Researcher: The surface this antibody Fv covers is a patch of loops and strands on a bacterial tRNA-binding protein, mixing charged, polar and hydrophobic side chains.
The target sequence: MNEIGFLSTKLSLTSLAWINFFFYFCVMTQDASLISWDDFKKIEIRKGTIVKAEPFPEARQPAYKIWVDFGAEKGVLKTSAQVTRHYLPEHLPGKAVMGVTNFPKKQIGPLMSEFLLVGFEDESKAIILATCDPQVPDGAILK
The starting Fv: VH: QVQLVQSGAEVKKPGSSVKVSCKASGGYFGYNTIHWVRQAPGQGLEWIGRIDPENGETNYNQKFKGRATITADKSTSTAYMELSSLRSEDTAVYYCARYGDDYEDDEDYWGQGTLVTVSS VL: QIQLTQSPSSLSASVGDRVTITCSASSSIDSLYWYQQKPGKAPKAWIYYGSNLYSGVPSRFSGSGSGTDYTLTISSLQPEDFATYYCQQFYNYKATFGGGTKVEIK

Folding the sequences together gives this model.
């Protein structure tokens, strides 16, 4: 599974004051790995709550099918996630999670994947789910 | 990028056993399920089994259960397939592989193949 | 265990021909893959979940089907397409391959 990539941002010269302002605030503005505020805002990340998780034996990489409630506007969305090392399906419901909700949908066998469930690699490269404070309402956008 | 490098060709007599190795590089070995597939001369592909190198769990094609043993050594990033009680019909090229997932940028990785010849 | 039957086992065709290869499963499946293999080389993943092309696979290839019957079609055969094609089913850590279809130059 690929991680999210960002397009390069072009920096245009419009005025000396504008260039000096960016230099003093963005120490490494010309580094190709750095992003702009506009780049960050392109990614819609929402808080949700896992409501169901099931085995996904059709997947060639070990994975679960996972349903997440993203609140009234987005509703319950489904995806697959390679989170089988640290989690059992029966332990996932109720967990606060984060998802990227503005990717195109993708068909993965019998599953229409509707969002990207995000997490971090541990030392063995197994995925640990990203979480947030449970008091954050479902559907809240990460800022 | 993951690379899978297998041990060299072997010539064996009927009734003996062979152990083929598959060394992985360029990725985390313990997370990648390693599969074994063989292909007899002029014939199709035949799945033998797989191992999860992290926890040692295996699954086998029923045809080979009892004769095939798949193991892994995380410290050397190497998987092994041992086939016992060899017969002439076991003559084949033996591949190790890590299947990609279904996203475009996670391709299959296959070893170069190991020819095992079983002859009297 | 699922059995996959490919048809035909071989065919001869000319550059520019439309080629269709079938794969029939002994029972309904959700997860069918296609592989291309050239002589002396390991197989290459070609199509996943019946109809999705892997990166780098030319658009003249297409896959279709569901349940027990699947097809791989080459709309206009090119010289680099002469190879053997295998279907594969994957379920619960286990793989099964079809017998292969060899596509040869006429």
């Amino acid at each position: 599974m690929n991680e999210i990539g960002f397009l390069s941002t072009k920096l245009s010269l419009t005025s000396l004051a504008w260039i000096n302002f960016f230099f003093y605030f963005c120490v490494m503005t010309q580094d190709a790995s750095l992003i702009s505020w506009d780049d960050f805002k392109k990614i819609e990340i929402r808080k949700g709550t896992i409501v169901k998780a099931e085995p996904f034996p059709e997947a060639r990489q070990p994975a679960y099918k996972i349903w997440v409630d993203f609140g009234a506007e987005k509703g319950v969305l489904k995806t697959s996630a390679q989170v089988t090392r640290h989690y059992l399906p029966e332990h996932l419901p109720g967990k606060a999670v984060m998802g990227v909700t503005n990717f195109p949908k993708k068909q993965i066998g019998p599953l229409m994947s509707e969002f990207l469930l995000v997490g971090f690699e541990d030392e063995s490269k197994a995925i640990i789910l990203a979480t947030c404070d449970p008091q954050v309402p479902d559907g809240a956008i990460l800022k | 990028q993951v690379q899978l490098v297998q041990s060299g060709a072997e010539v064996k007599k009927p009734g003996s056993s062979v152990k083929v190795s598959c060394k992985a590089s360029g990725g985390y070995f313990g997370y990648n399920t390693i599969h074994w597939v063989r292909q007899a001369p002029g014939q199709g592909l035949e799945w033998i089994g797989r191992i999860d190198p992290e926890n040692g769990e295996t699954n086998y094609n029923q045809k080979f259960k009892g004769r095939a043993t798949i193991t892994a050594d995380k410290s050397t990033s190497t998987a092994y397939m041992e086939l016992s009680s060899l017969r002439s019909e076991d003559t084949a090229v033996y591949y190790c592989a890590r299947y990609g997932d279904d996203y475009e940028d996670d391709e299959d990785y296959w070893g170069q193949g190991t020819l095992v010849t079983v002859s009297s | 265990q699922i059995q996959l039957t490919q048809s035909p086992s071989s065919l001869s065709a000319s550059v520019g021909d439309r080629v269709t290869i079938t794969c029939s499963a002994s029972s309904s499946i959700d997860s069918l893959y296609w592989y291309q293999q050239k002589p002396g080389k390991a197989p290459k993943a070609w199509i996943y979940y019946g109809s999705n092309l892997y990166s780098g696979v030319p658009s003249r290839f297409s896959g279709s089907g569901s349940g027990t019957d699947y097809t791989l079609t080459i709309s206009s055969l090119q010289p680099e397409d002469f190879a053997t094609y295998y279907c594969q089913q994957f379920y619960n850590y286990k793989a099964t391959f079809g017998g292969g279809t060899k596509v040869e130059i006429k």

Modeller: Every structure here, and every verdict on how a change affects binding, comes from computation rather than measurement. HC and LC mark the binder's heavy and light chains, each numbered sequentially, and residues with neither label belong to the target. The parent is the best design so far.

Researcher: Take aspartate in place of both HC Tyr31 and HC Asn55, with threonine in place of LC Ser31.

Modeller: HC Tyr31 rests on Lys125 and Ala126, HC Asn55 grazes Arg85, and LC Ser31 meets Glu58. Predicted binding is about the same, so the parent stays. Neither aspartate makes firm contact, and the threonine lies against Gly109. The tyrosine's packing seems dispensable in this combination.

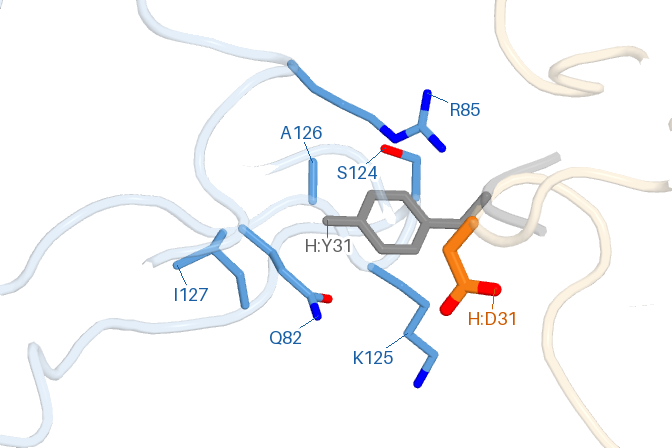
Aspartate (orange) in place of HC Tyr31 (gray), with target residues including Arg85, Lys125 and Ala126 in blue. The close-ups each come from a single predicted structure, whose polar contacts are dashed; the text goes by what most predictions agree on, which may be fewer bonds.

Researcher: What about phenylalanine in place of HC Tyr31, glycine in place of HC Asp105 and alanine in place of HC Asp108?

Modeller: HC Tyr31 touches Lys125 and Ala126, HC Asp105 has no steady partner, and HC Asp108 forms a salt bridge with Arg60. This candidate is predicted to bind far more weakly. It cannot be placed reliably on the target, so blaming the removed charge is only a guess.

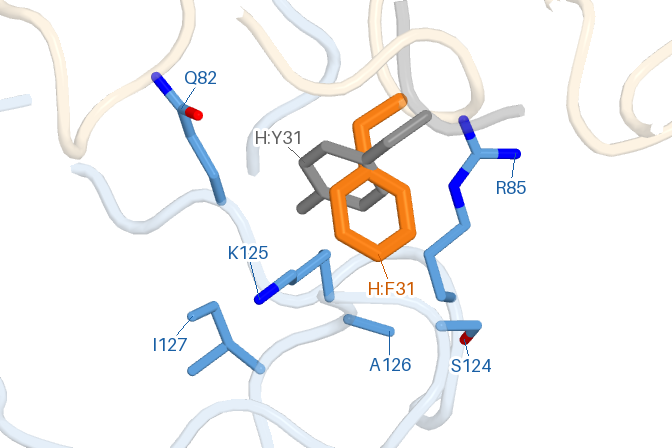
Phenylalanine in place of HC Tyr31, overlaid on the parent's pose near Lys125 and Ala126.

Researcher: And leucine in place of LC Tyr54?

Modeller: The tyrosine hydrogen-bonds to Arg60. Predicted binding holds level. Leucine makes no lasting contact, but HC Tyr28 and HC Tyr103 gain hydrogen bonds to the backbones of Ser124 and Ser80, respectively, which may compensate.

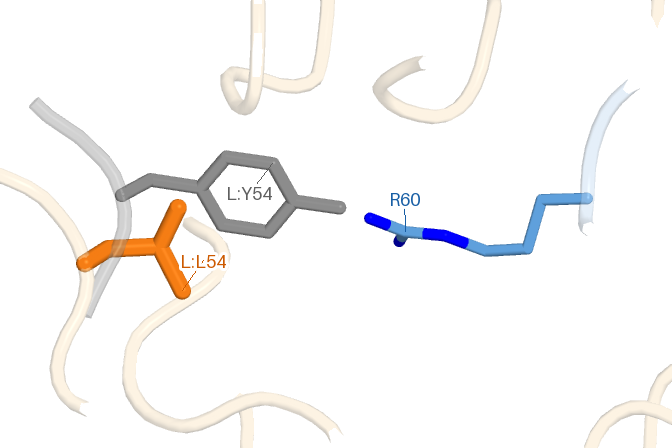
Leucine in place of LC Tyr54, with Arg60.

Researcher: Phenylalanine in place of LC Tyr93?

Modeller: That tyrosine only brushes Pro62. The change is predicted to leave binding much as it is. Phenylalanine settles against Pro62, a natural nonpolar pairing, but apparently too small a gain to matter.

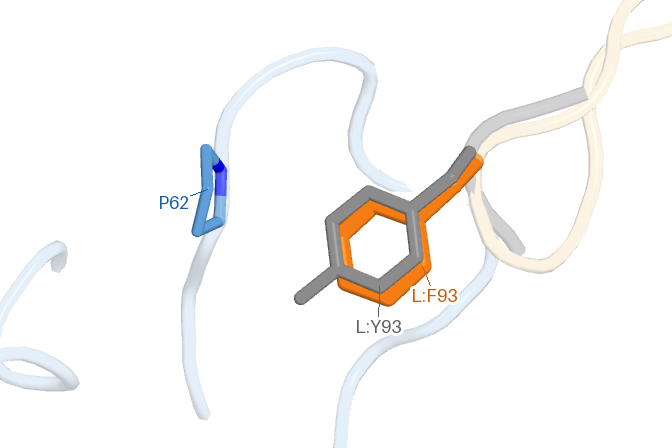
Phenylalanine in place of LC Tyr93, with Pro62.

Researcher: How does phenylalanine in place of HC Tyr103 fare?

Modeller: The tyrosine leans on Ile108. Binding is predicted to be similar. Phenylalanine keeps that contact, reaches Leu116 and bonds through its backbone to Lys106, suggesting the hydroxyl is unnecessary.

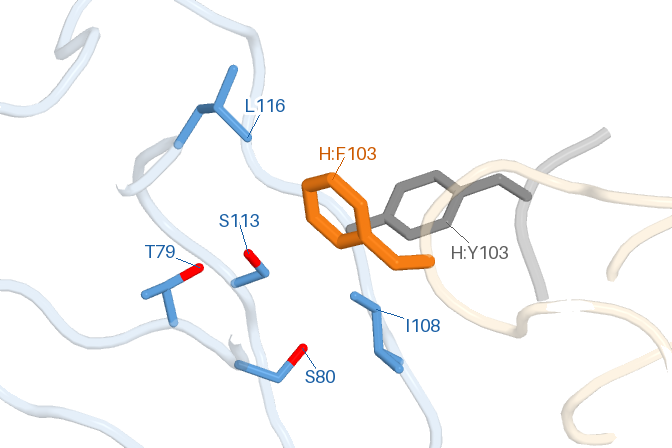
Phenylalanine in place of HC Tyr103 near Ile108 and Leu116, with the parent overlaid on the new pose.

Researcher: Consider phenylalanine in place of both HC Tyr99 and LC Tyr48, with tyrosine in place of HC Asp108.

Modeller: HC Tyr99 lies against Arg60 and bonds through its backbone to Gln61, LC Tyr48 in the framework skims Lys106, and HC Asp108 pairs with Arg60. Together the changes are predicted to impair binding. HC Phe99 keeps both contacts, while the other two new residues find no steady partner. The lost salt bridge is a plausible cause, though it is not isolated.

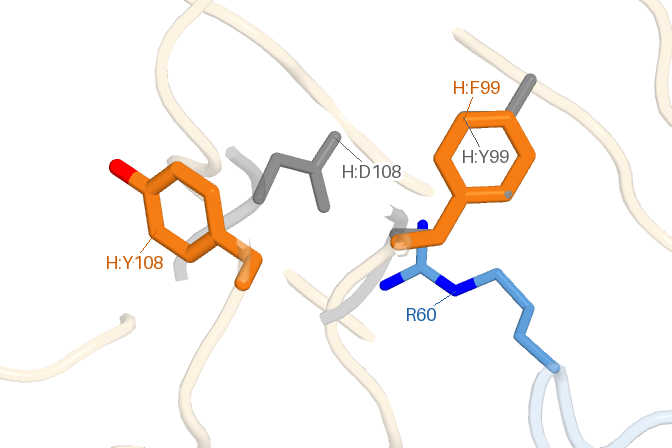
Phenylalanine in place of HC Tyr99 and tyrosine in place of HC Asp108, with Arg60.

Researcher: Histidine in place of HC Tyr31, tryptophan in place of LC Tyr54 and phenylalanine in place of LC Asn92?

Modeller: In order, the originals touch Lys125 and Ala126, hydrogen-bond to Arg60, and share a backbone hydrogen bond with Pro57. The candidate is predicted to bind more weakly. The Pro57 bond survives, but histidine loses Ala126 and tryptophan hardly reaches Arg60. Other candidates tolerate similar losses, so the contacts offer no clear explanation.

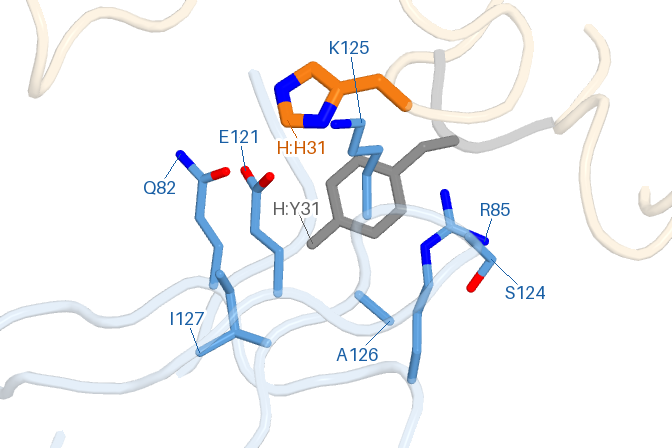
Histidine in place of HC Tyr31, with Arg85, Lys125 and Ala126.

Researcher: Now leucine in place of HC Gly30, glutamate in place of HC Asp52 and lysine in place of HC Tyr99.

Modeller: HC Gly30 grazes Arg85, HC Asp52 forms a salt bridge with it, and HC Tyr99 contacts Arg60 and Gln61. This set is predicted to impair binding. Leucine adds little, and the Arg85 bridge passes to HC Glu54. Lysine keeps the tyrosine's contacts, yet Arg60 loses its bonds to HC Asp108 and LC Tyr35. A positive charge beside that arginine may unsettle it, though any of the changes could contribute.

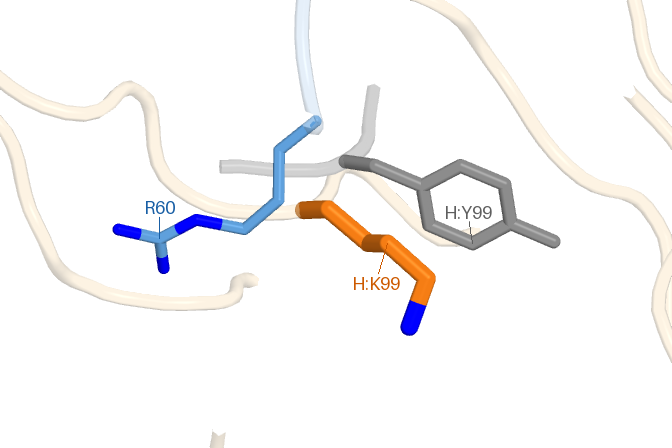
Lysine in place of HC Tyr99, with Arg60.

Researcher: What of arginine in place of HC Asn32, tyrosine in place of HC Glu54 and tryptophan in place of HC Tyr103?

Modeller: In the parent, still the starting design, HC Asn32 has no steady partner, HC Glu54 brushes Arg85, and HC Tyr103 touches Ile108. The candidate is predicted to bind more tightly and becomes the parent, carrying all three changes forward. HC Arg32 lies along Gln61 and hydrogen-bonds to Gln82. HC Tyr54 covers Arg85, Ser124 and Ala126. HC Trp103 hydrogen-bonds to Thr79 and nestles among the target's Phe103, Lys106, Ser113, Phe115 and Leu116. Broader contact across the three heavy-chain binding loops probably helps, but no single change can take the credit.

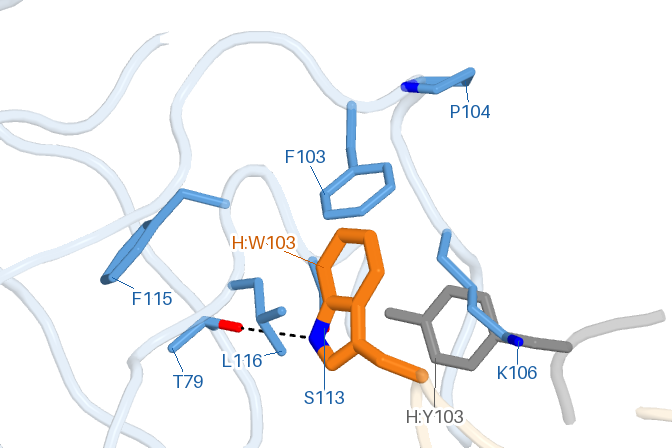
Tryptophan in place of HC Tyr103 near Thr79, Phe115 and Leu116, with the earlier binder overlaid on the new pose.

Researcher: Phenylalanine in place of HC Tyr31, histidine in place of LC Tyr33 and aspartate in place of LC Tyr54?

Modeller: HC Tyr31 now touches Lys125 and bonds through its backbone to Arg85. LC Tyr33 flanks Arg60, and LC Tyr54 hydrogen-bonds to it. Weaker binding is predicted. Histidine stays against Arg60, but phenylalanine and aspartate disengage, perhaps outweighing a new salt bridge from HC Asp101 to Arg60.

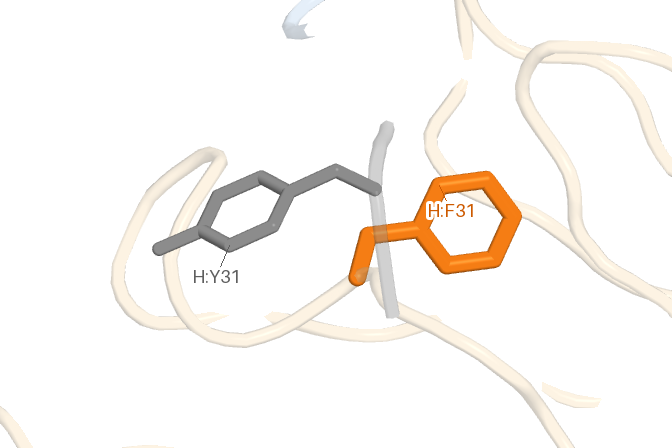
Phenylalanine in place of HC Tyr31, with the parent overlaid on the new pose and no target residue close enough to draw.

Researcher: And isoleucine in place of HC Trp103?

Modeller: Tryptophan has its Thr79 bond and broad packing around Phe115 and Leu116. Predicted binding is essentially unchanged, and the parent keeps tryptophan. Isoleucine rests only on Gln82, so the large ring seems less important than its contacts suggest. The earlier gain may owe more to HC Arg32 or HC Tyr54.

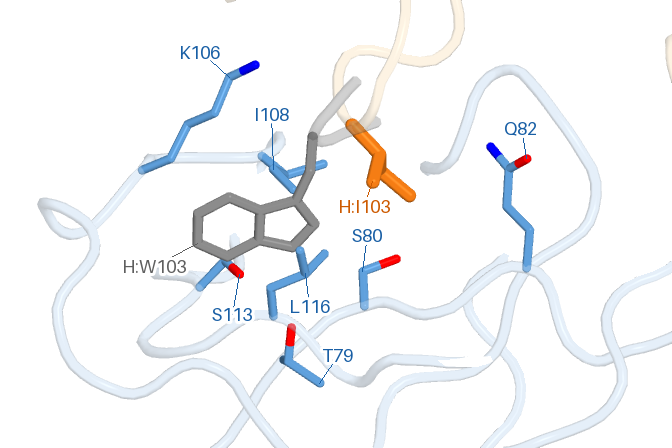
Isoleucine in place of HC Trp103, with Thr79, Gln82 and Leu116.

Researcher: Phenylalanine in place of HC Tyr54?

Modeller: The tyrosine covers Arg85, Ser124 and Ala126. This candidate is predicted to bind about as well as the parent. Phenylalanine retains Arg85 and Ala126, so the ring appears sufficient without its hydroxyl.

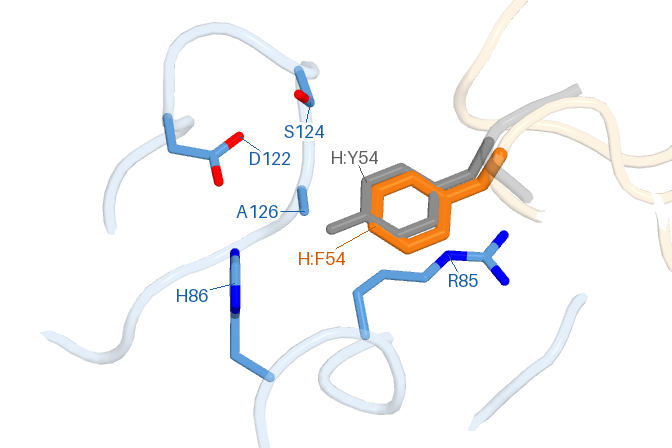
Phenylalanine in place of HC Tyr54, with Arg85, Ser124 and Ala126.

Researcher: What happens with isoleucine in place of HC Asp102?

Modeller: The aspartate touches and hydrogen-bonds to Gln82, while its backbone bonds to Lys106. The change is predicted to impair binding. Only the backbone bond remains, and neighbouring HC Asp101 and HC Trp103 each lose a hydrogen bond. A branched, nonpolar side chain cannot bond to the glutamine and may also shift the loop.

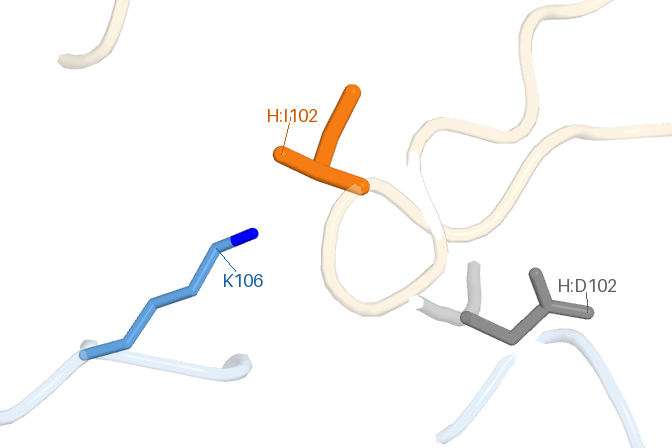
Isoleucine in place of HC Asp102 near Lys106, with the parent overlaid on the new pose.

Researcher: Proline in place of LC Phe90?

Modeller: The phenylalanine presses against Ala59 and Arg60. With proline, the Fv is predicted to bind more weakly. Proline merely skims Glu58 and Arg60, probably leaving the arginine less supported, and its rigid backbone may distort the loop.

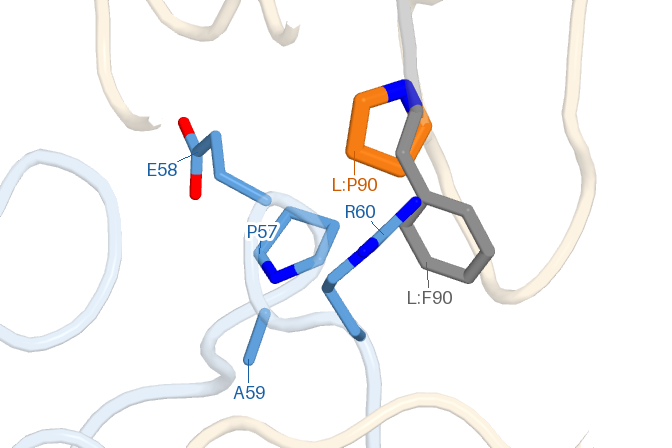
Proline in place of LC Phe90, with Pro57, Glu58, Ala59 and Arg60.

Researcher: How about asparagine in place of HC Tyr31?

Modeller: The tyrosine has its Lys125 contact and backbone bond to Arg85. Asparagine is predicted to improve binding and is carried into the parent. It still touches Lys125, and hydrogen-bonds to both Arg85 and the Lys125 backbone. A compact amide seems to fit these polar groups better than a bulky ring.

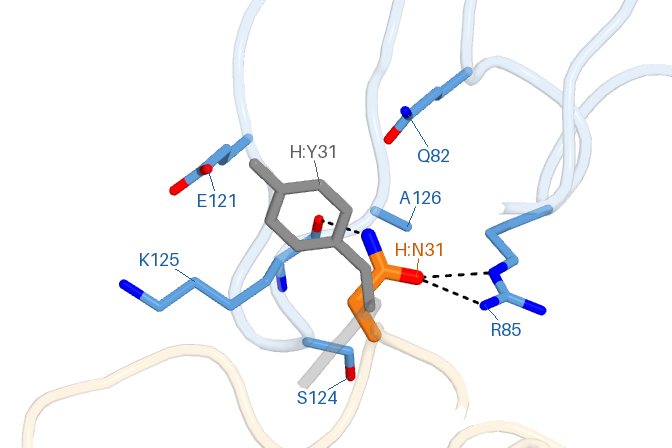
Asparagine in place of HC Tyr31, with Arg85, Ser124 and Lys125.

Researcher: Asparagine in place of HC Thr33?

Modeller: Threonine bonds to Gln61 through both backbone and side chain, and touches Pro62. The candidate is predicted to bind more tightly, making it the new parent. Asparagine keeps only the backbone bond, and some light-chain contacts with Ile108, Gly109 and Pro110 disappear. The contacts do not explain this gain.

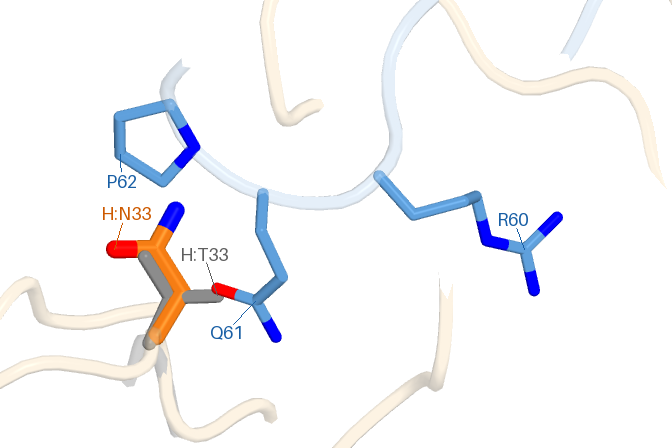
Asparagine in place of HC Thr33, with Arg60, Gln61 and Pro62.

Researcher: Take proline in place of HC Asn31, serine in place of HC Asp101 and leucine in place of HC Asp108.

Modeller: HC Asn31 bonds to Arg85 and Lys125. HC Asp101 lies against Ala59 and Arg60, bonding to the Arg60 backbone and to Gln82, while HC Asp108 now only grazes Arg60. These changes are predicted to impair binding severely. No trustworthy pose emerges, so lost hydrogen bonds, lost negative charge and strain from proline are only possibilities.

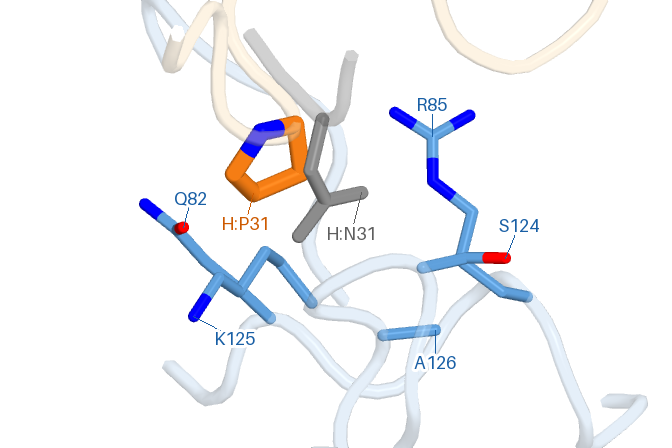
Proline in place of HC Asn31, overlaid on the parent's pose near Arg85 and Lys125.

Researcher: Which design is best overall?

Modeller: The one carrying HC Asn31, HC Arg32, HC Asn33, HC Tyr54 and HC Trp103, with the light chain unchanged. It has a confidently modelled interface and is predicted to bind far more tightly than the start.
Its sequence: VH: QVQLVQSGAEVKKPGSSVKVSCKASGGYFGNRNIHWVRQAPGQGLEWIGRIDPYNGETNYNQKFKGRATITADKSTSTAYMELSSLRSEDTAVYYCARYGDDWEDDEDYWGQGTLVTVSS VL: QIQLTQSPSSLSASVGDRVTITCSASSSIDSLYWYQQKPGKAPKAWIYYGSNLYSGVPSRFSGSGSGTDYTLTISSLQPEDFATYYCQQFYNYKATFGGGTKVEIK

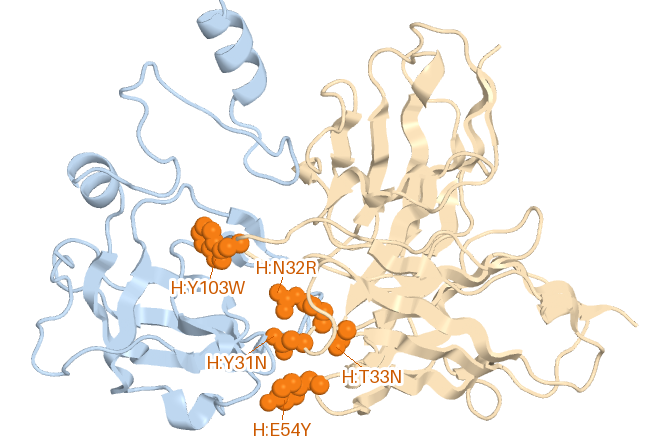
The final complex, with the target pale blue, the binder pale orange and side chains that differ from the start as orange spheres.

Researcher: So what does this target want from a binder?

Modeller: The predictions favor surrounding Arg60 with aromatic and acidic side chains: HC Tyr99, LC Tyr33, LC Tyr35, LC Phe90 and HC Asp101. Around Arg85, Lys125 and Ala126, they favor a small amide at HC 31, aspartate at HC 52 and an aromatic ring at HC 54. Gln61 and Gln82 suit polar partners such as HC Arg32, HC Asn33 and HC Asp102. HC 103 accepts varied hydrophobic side chains, and the hydroxyls of HC Tyr54 and LC Tyr93 appear optional.

The predictions argue most directly against isoleucine at HC 102 and proline at LC 90. Combined changes also caution against adding positive charge beside Arg60 or removing HC Asp108, though neither is isolated. A longer list of contacts does not by itself mean tighter predicted binding.